The target was a flavodoxin from Actinomycetota, a member of a family of small, flavin-carrying electron-transfer proteins. Its site consisted mostly of loops, which presented a hydrophobic patch of phenylalanine, leucine and prolines bordered by charged side chains.

Target sequence: MRALVVYESMFGNTQAIAESIAKGLAESMDVEILEVSSAPSVIADIELLVVGGPTHQFGMSRPQSREAAFKETDKALVSESIGIREWIKAVRIDVPALACSTFDTKVEKPPLPGAASKKAEKKLRKKGVRIVLEAETFDVDGMTGPLIDGELERAHVWGETLASAAAVPTGA

Starting design, a 64-residue helical minibinder: SKKLNKLYKDVKKKAKGLNPKEVKEFKKAWKGVKNRLEAGDKDFTDDEVLYFKAWDKVVRELFL

Backbone model:
């Protein structure tokens, strides 16, 4: 079975979560992991799609919120051009009922509503995917990080669980 | 308005527990949503708009 992990990241925290998920998946699947600007515009010939990004303003990042993130650091952001919002809008999925799950990274405090993973999940359902695990949030200590202790290990386990969930037949 | 008042009390309680770094992030997120609403962005649910009204009241009361 082949999995594709597509991620957006500003300060590397979402990238680290995506990499840990990919390691969990790789225990039982062939896995490719791509930063969103390198992700394909047409999804075919995979059995599992995993999409993740940071939570901005109730949901997925926007050009304005990515620009604000850029101003928080002198370093280049991991994702400098597009985010998962734009990619999900444009992508064509040629796999019927493609097994899919979403994740996000979100500041633990302040406790704000919304999650990029939940917004992404909703939009991907409109593209015909089959959600195999509910949208999952991993906590960050402030905008730039670091990840809250234990979140990388939790992401690895979530990846293992996701591979098992994707292997379950849905009929015929 | 009863739902708004409940949200306001909840948001205010959570905001009072924030340290200065967290307050900075709270205000920054608020400013981003505020700018989108003022620009006429329609990509918000009714519940998100309602939450923002509570959030806006808290920021203006405690942090401006």
């Amino acid at each position: 079975m082949r999995a594709l992990v597509v991620y957006e990241s500003m300060f590397g925290n979402t990238q680290a979560i995506a990499e840990s998920i990919a390691k969990g998946l790789a225990e039982s699947m062939d896995v490719e992991i791509l930063e969103v600007s390198s992700a394909p515009s047409v999804i075919a010939d995979i059995e599992l799609l995993v999409v993740g990004g940071p939570t901005h303003q109730f949901g997925m990042s926007r050009p304005q919120s990515r620009e604000a993130a850029f101003k928080e650091t002198d370093k280049a952001l991991v994702s400098e051009s597009i985010g998962i919002r734009e990619w999900i809008k444009a992508v064509r999925i040629d796999v019927p009922a493609l097994a899919c799950s979403t994740f996000d990274t979100k500041v633990e405090k302040p406790p704000l509503p919304g999650a990029a993973s939940k917004k992404a999940e909703k939009k991907l359902r409109k593209k015909g995917v089959r959600i195999v695990l509910e949208a999952e949030t991993f906590d960050v200590d402030g905008m730039t990080g670091p990840l809250i202790d234990g979140e990388l290990e939790r992401a690895h386990v979530w990846g293992e669980t996701l591979a098992s969930a994707a292997a379950v037949p849905t009929g015929a | 308005s009863k739902k708004l008042n409940k949200l306001y009390k909840d948001v205010k309680k959570k905001a009072k527990g924030l340290n200065p770094k967290e307050v900075k992030e709270f205000k920054k997120a608020w400013k981003g949503v505020k700018n989108r609403l003022e620009a006429g962005d329609k990509d918000f649910t009714d519940d998100e708009v309602l939450y923002f009204k509570a959030w806006d009241k808290v920021v203006r009361e405690l942090f401006l």

Nothing was tested in the laboratory: all structures and effects on binding were computed predictions. Each step made one or two replacements in the template, the best binder up to that point, and was compared with it.

## Step 1: R36Q

Predicted affinity fell with R36Q. Arg36, in the binder's second helix, had rested against target Arg62 despite their shared positive charge. Glutamine removed that apparent repulsion, but the variant could not be placed reliably on the target, so the cause of the decline remained unclear. Arginine stayed.

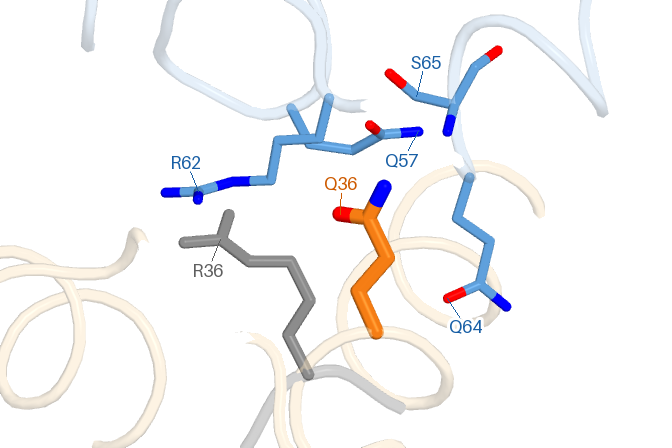
R36Q near target Gln57 and Arg62, with the old side chain in gray, the new one in orange and target residues in blue. These views use one predicted model apiece and draw its polar contacts as dashes; a bond that most other predictions lack is treated as absent in the text.

## Step 2: A29E

With A29E, the modelled interface improved greatly. Ala29, in helix 2, had touched only target Leu112. Glutamate kept that contact and formed a hydrogen bond to the backbone of target Gln57, while binder Tyr51 also gained contact with Leu112. The longer side chain probably served twice, its methylene groups covering the leucine and its carboxylate reaching a backbone donor. This variant became the template.

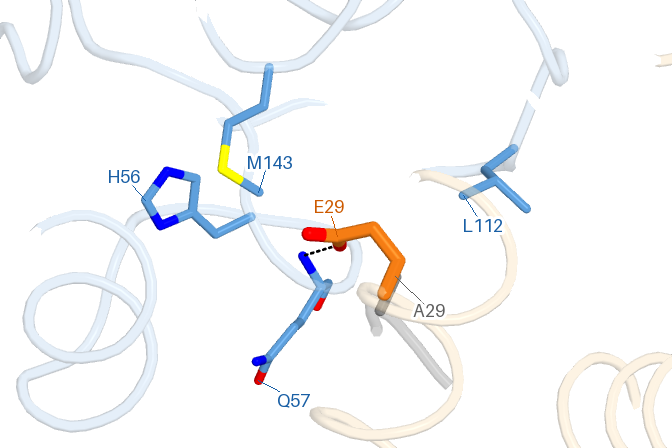
A29E beside target Gln57 and Leu112.

## Step 3: K21R+E25Y

The pair K21R+E25Y, both in helix 2, was expected to give a stronger binder. Lys21 had lacked a consistent partner, whereas arginine formed a salt bridge with target Asp141 and a hydrogen bond to its backbone. Glu25 had lain against target Gly142 and Met143, bonding to the latter's backbone. Tyrosine gave up that bond but spread across target Val107, Pro110, Leu112 and Met143, a nonpolar surface suited to a ring. Binder Lys24 also gained a salt bridge with target Glu72. Either replacement could have supplied the benefit, and both were carried forward.

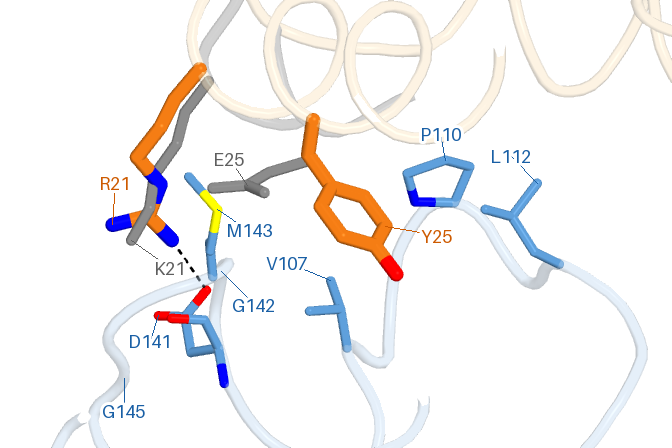
K21R+E25Y with target Val107, Pro110, Leu112, Asp141 and Met143.

## Step 4: K28S+E29A

After K28S+E29A, the modelled interface deteriorated. Binder Lys28 had stretched along target Ala68, Glu72 and Met143, but serine only grazed Met143. Alanine at 29 lost the hydrogen bond to target Gln57 and scarcely reached Leu112. Both side chains seemed too short to do their predecessors' work, and neither was kept.

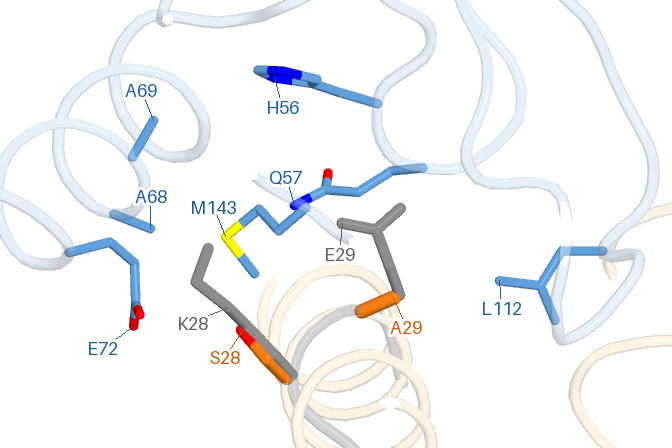
K28S+E29A with target Gln57, Ala68, Glu72, Leu112 and Met143.

## Step 5: K28E+V33T

K28E+V33T left predicted affinity about the same. Binder Glu28 retained contact with target Met143 but brought a negative charge near target Glu72. Further along helix 2, Val33 had touched target Gln57 and Phe58, and the similarly shaped threonine kept only Phe58. These contacts looked less favorable and did not explain the even result. The template was unchanged.

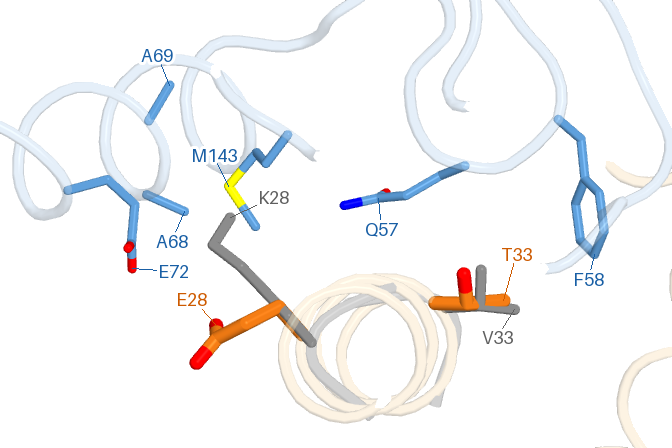
K28E+V33T with target Gln57, Phe58, Glu72 and Met143.

## Step 6: R21V

The R21V variant was expected to bind about as well as the template. Valine lost both the salt bridge and the backbone hydrogen bond to target Asp141 and found no lasting substitute. Those bonds apparently contributed little, as is common where water competes for charged groups, which suggested that Tyr25 had mattered more in step 3. Arg21 remained in the template.

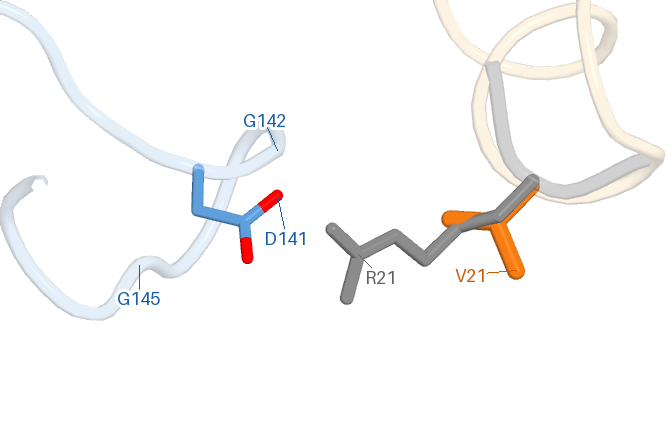
R21V near target Asp141, Gly142 and Gly145.

## Step 7: K14W+E22W

With K14W+E22W, predicted affinity fell sharply. In helix 1, Lys14 had touched target Pro111, and tryptophan added Pro110. In helix 2, Glu22 had lain against target Lys109, and tryptophan added Val107 and Asp141. The broader contact did not account for the decline, although awkward bulk or the loss of an acid beside Lys109 might have. The pair was discarded.

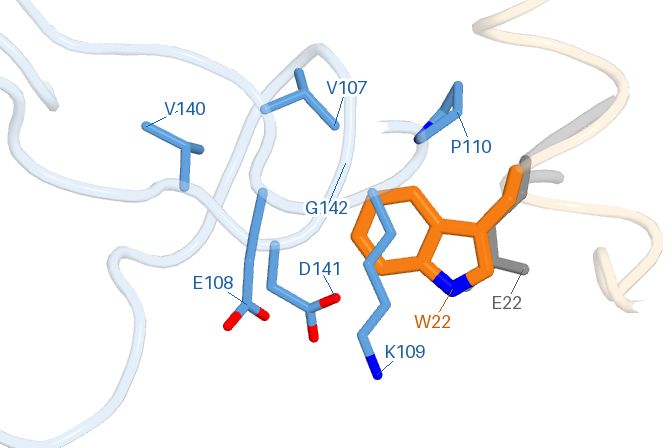
E22W with target Val107, Lys109 and Asp141.

## Step 8: G17Y+V33I

G17Y+V33I made no appreciable difference to the modelled interface. Gly17, at the end of helix 1, had brushed target Lys109, and tyrosine found no stable partner. Isoleucine at 33 met target Gln57 and Phe58 just as valine had, so an extra carbon seemed tolerable there. Neither replacement was adopted.

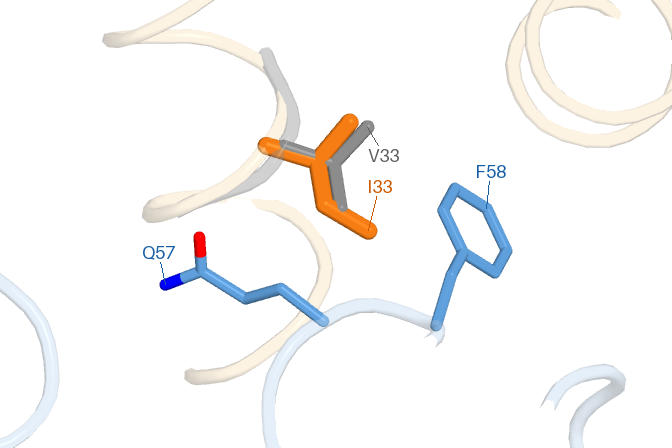
V33I beside target Gln57 and Phe58.

## Step 9: V33Y

V33Y was expected to make a much weaker binder. Tyrosine touched target Phe58 but no longer Gln57. Elsewhere, binder Arg21 lost its hydrogen bond to target Asp141, Lys24 its salt bridge with Glu72, and Lys28 its contact with Ala68. The ring was probably too large for a space that accepted valine, threonine and isoleucine, and unsettled helix 2 along its length. Valine was retained.

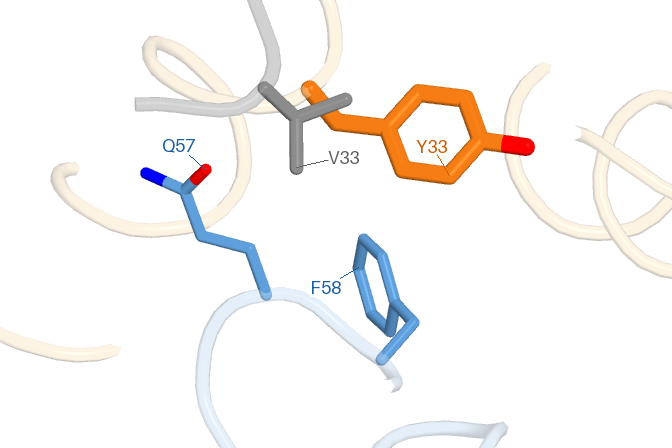
V33Y beside target Gln57 and Phe58.

## Step 10: T45F+E48W

Under T45F+E48W, the modelled interface deteriorated severely. Thr45, in the loop before helix 3, had made only glancing contact with target Lys119. Glu48, within that helix, had formed a salt bridge with the same lysine and leaned on target Phe58. The variant had no dependable binding geometry and was dropped. Losing the charge pair was a plausible cause, inseparable here from adding two large rings.

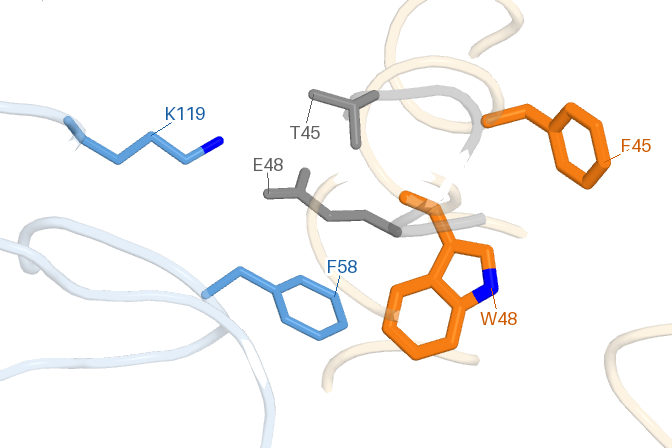
T45F+E48W laid onto the template's pose, near target Phe58 and Lys119.

## Step 11: E29K+D43N

Predicted affinity fell steeply with E29K+D43N, and the pair was set aside. Binder Glu29 had accepted a hydrogen bond from the backbone of target Gln57, which a lysine side chain cannot do. Asp43, in the loop before helix 3, had formed salt bridges with target Arg62 and Arg85, for which asparagine lacks the charge. No reliable complex emerged, and either change could have been responsible.

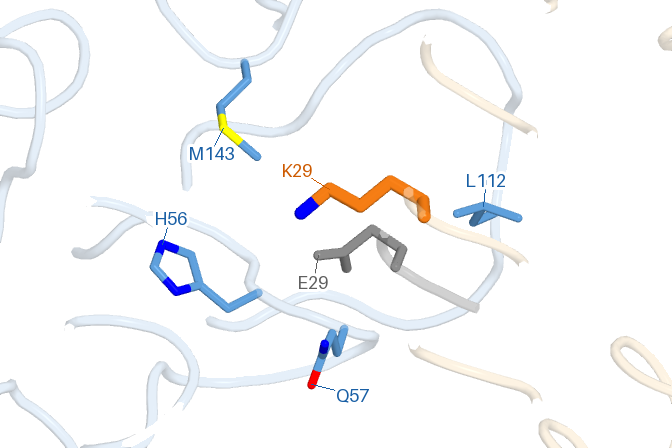
E29K near target Gln57 and Leu112.

## Step 12: K28M+E29S

With K28M+E29S, predicted affinity held roughly level. Binder Met28 kept only target Met143 among the lysine's partners, while Ser29 lost the backbone hydrogen bond and just skimmed target Gln57 and Leu112. The contacts did not explain why this fared better than step 4, though methionine may have offset a loss at 29. The template stood.

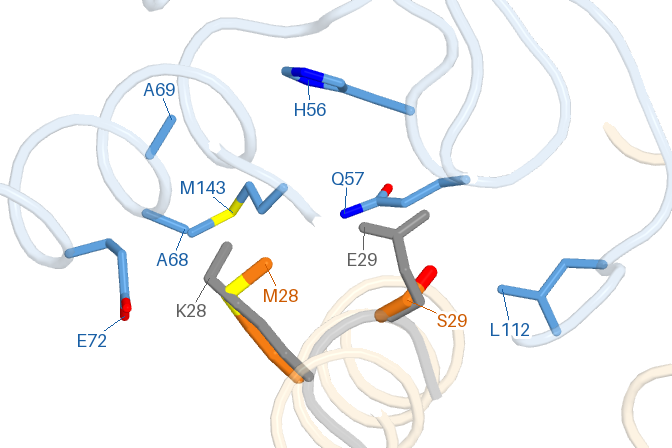
K28M+E29S with target Gln57, Glu72, Leu112 and Met143.

## Step 13: R21K+R36F

R21K+R36F yielded what was expected to be a far weaker binder. Binder Lys21 gave up the arginine's bonds to target Asp141, barely reaching that loop. Phe36 lay against target Arg62 and Gln64 but lacked the hydrogen bond that Arg36 made to Gln57 in this template. Binder Lys28 also parted from target Glu72. Since position 21 had tolerated even valine, the replacement at 36 was the likelier cause. Both arginines stayed.

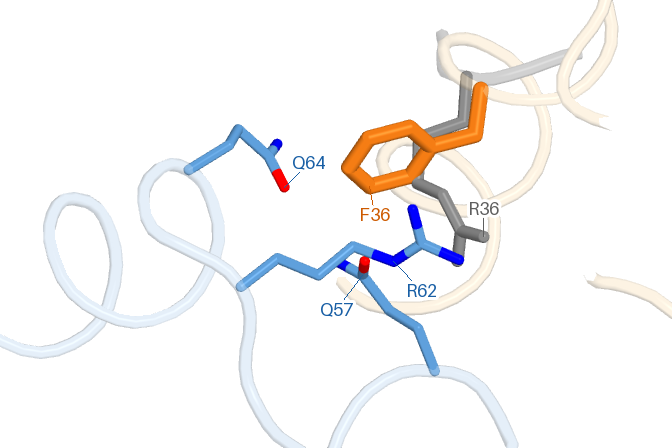
R36F with target Gln57, Arg62 and Gln64.

## Step 14: V33E+D41E

Following V33E+D41E, the modelled interface deteriorated greatly, and the binder's placement became uncertain. In the loop after helix 2, Asp41 had formed a salt bridge with target Arg62; glutamate preserved the charge but changed its reach. At 33, a carboxylate replaced a nonpolar group next to target Gln57 and Phe58. Burying that charge could have been costly, although the two effects were not separated. Neither replacement was kept.

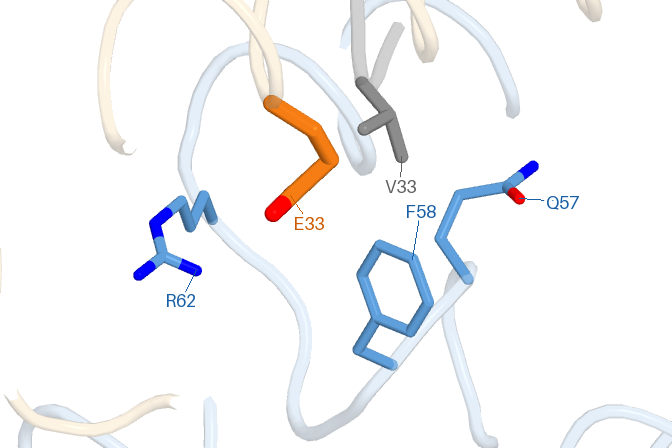
V33E near target Gln57, Phe58 and Arg62.

## Step 15: D43F+E48M

D43F+E48M brought a large fall in predicted affinity. Binder Phe43 touched target Phe58 and Lys119, and Met48 touched target Pro113, but the acids' salt bridges to Arg62, Arg85 and Lys119 were gone. Binder Tyr51 and Phe52 gained contacts, while Lys14 left target Pro111 and Arg21 and Lys24 lost their salt bridges. New nonpolar contact apparently could not replace charge pairing along this basic edge, and the template kept its acids.

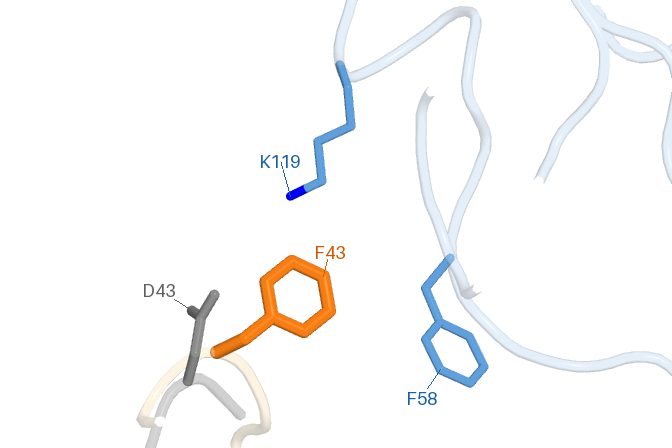
D43F near target Phe58 and Lys119, with the old binder laid onto the new pose.

## Step 16: K14M+K28M

Predicted affinity rose with K14M+K28M. Binder Met14 covered target Pro110 as well as Pro111, and Met28 kept the lysine's contacts with target Ala68, Glu72 and Met143. Target Lys109 gained a hydrogen bond to the backbone of binder Gly17 and a salt bridge with Glu22, although binder Arg21 lost its backbone hydrogen bond to Asp141. Flexible like lysine but uncharged, methionine may have better suited these largely nonpolar surfaces. Both replacements entered the template, their separate contributions unknown.

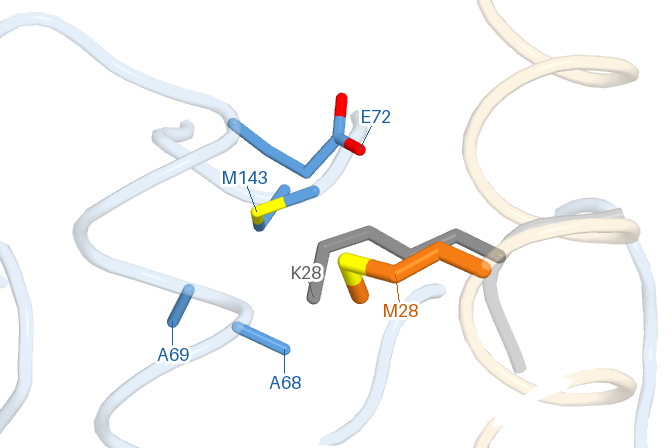
K28M with target Ala68, Glu72 and Met143.

## Step 17: Y25I+G32H

With Y25I+G32H, the modelled interface deteriorated markedly, and the binder shifted on the target. Ile25 abandoned the tyrosine's partners Val107 and Pro110 for target Phe11 and Glu72, keeping Met143. Gly32, also in helix 2, had grazed target Gln57, whereas histidine met Gln64. Binder Asp10, Leu18 and Glu22 found new partners, but Met14 lost target Pro111, and Gly17 and Leu18 lost Lys109. Removing the ring or adding bulk at 32 might have driven the shift. The variant was discarded.

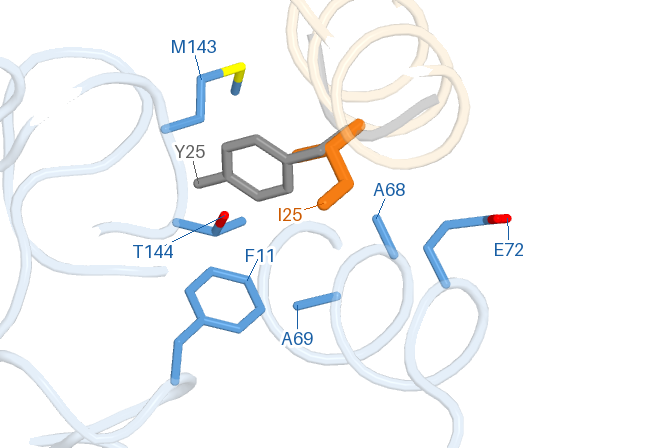
Y25I near target Phe11, Glu72 and Met143, with the old binder laid onto the new pose.

## Step 18: E22W+G32L

The E22W+G32L variant was expected to be a much weaker binder. Trp22 still touched target Lys109 but could form no salt bridge, and binder Gly17 and Leu18 lost their hold on that lysine. Leu32 reached target Gln57, Ser65 and Ala68, while binder Met28 lost Ala68. Tryptophan at 22 and bulk at 32 had each accompanied an earlier large decline, but neither was tested alone. The template was retained.

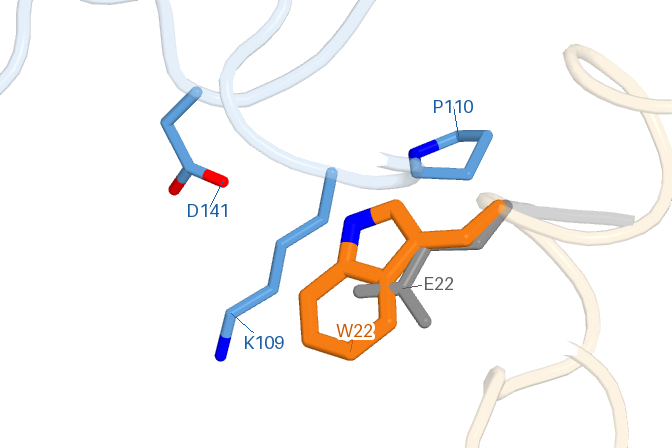
E22W with target Lys109, Pro110 and Asp141.

## Step 19: Y51F+W55M

Y51F+W55M, in helix 3, left predicted affinity essentially unchanged. Phe51 preserved the tyrosine's contacts with target Phe58, Leu112 and Pro113, suggesting that the hydroxyl was dispensable. Met55 kept the tryptophan's contact with Leu112 but lost Phe58. This patch seemed to accept somewhat smaller hydrophobic groups. The pair was not carried forward.

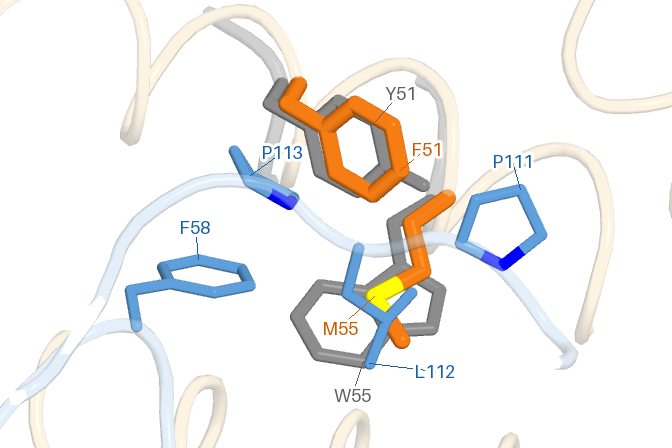
Y51F+W55M with target Phe58, Leu112 and Pro113.

## The final design

The best design of the series carried K14M+K21R+E25Y+K28M+A29E. It was expected to be a far stronger binder than the start, and its interface was modelled with confidence.

Final sequence: SKKLNKLYKDVKKMAKGLNPREVKYFKMEWKGVKNRLEAGDKDFTDDEVLYFKAWDKVVRELFL

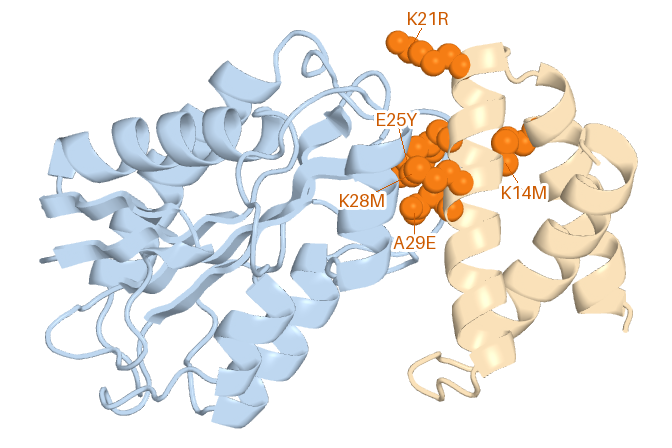
The final complex, with the target in pale blue, the binder in pale orange and side chains differing from the start as orange spheres.

## What the predictions favored

The predictions favored a hydrophobic binder face over target Phe58 and the Pro110 to Pro113 loop, supplied by Met14, Leu18, Tyr25, Phe26, Val33, Phe44, Tyr51 and Trp55, with Met28 extending it to target Met143. Glutamate at 29, reaching the backbone of target Gln57, gave the clearest single gain. Position 33 suited a compact, uncharged, branched side chain, and position 36 did best with arginine.

Around that face, the favored designs set acids against the target's basic residues: binder Asp41 and Asp43 at Arg62, Asp43 also at Arg85, Glu48 at Lys119, and Glu22 at Lys109. Binder position 21 was permissive, and 51 and 55 accepted smaller nonpolar residues.

The predictions argued directly against tyrosine at 33 and glutamine at 36. On the less certain evidence of paired replacements, they also disfavored a charge at 33, lysine at 29, bulk at 32, loss of the ring at 25, and exchanging the acids at 22, 43 or 48 for hydrophobic side chains, even when those touched more of the target.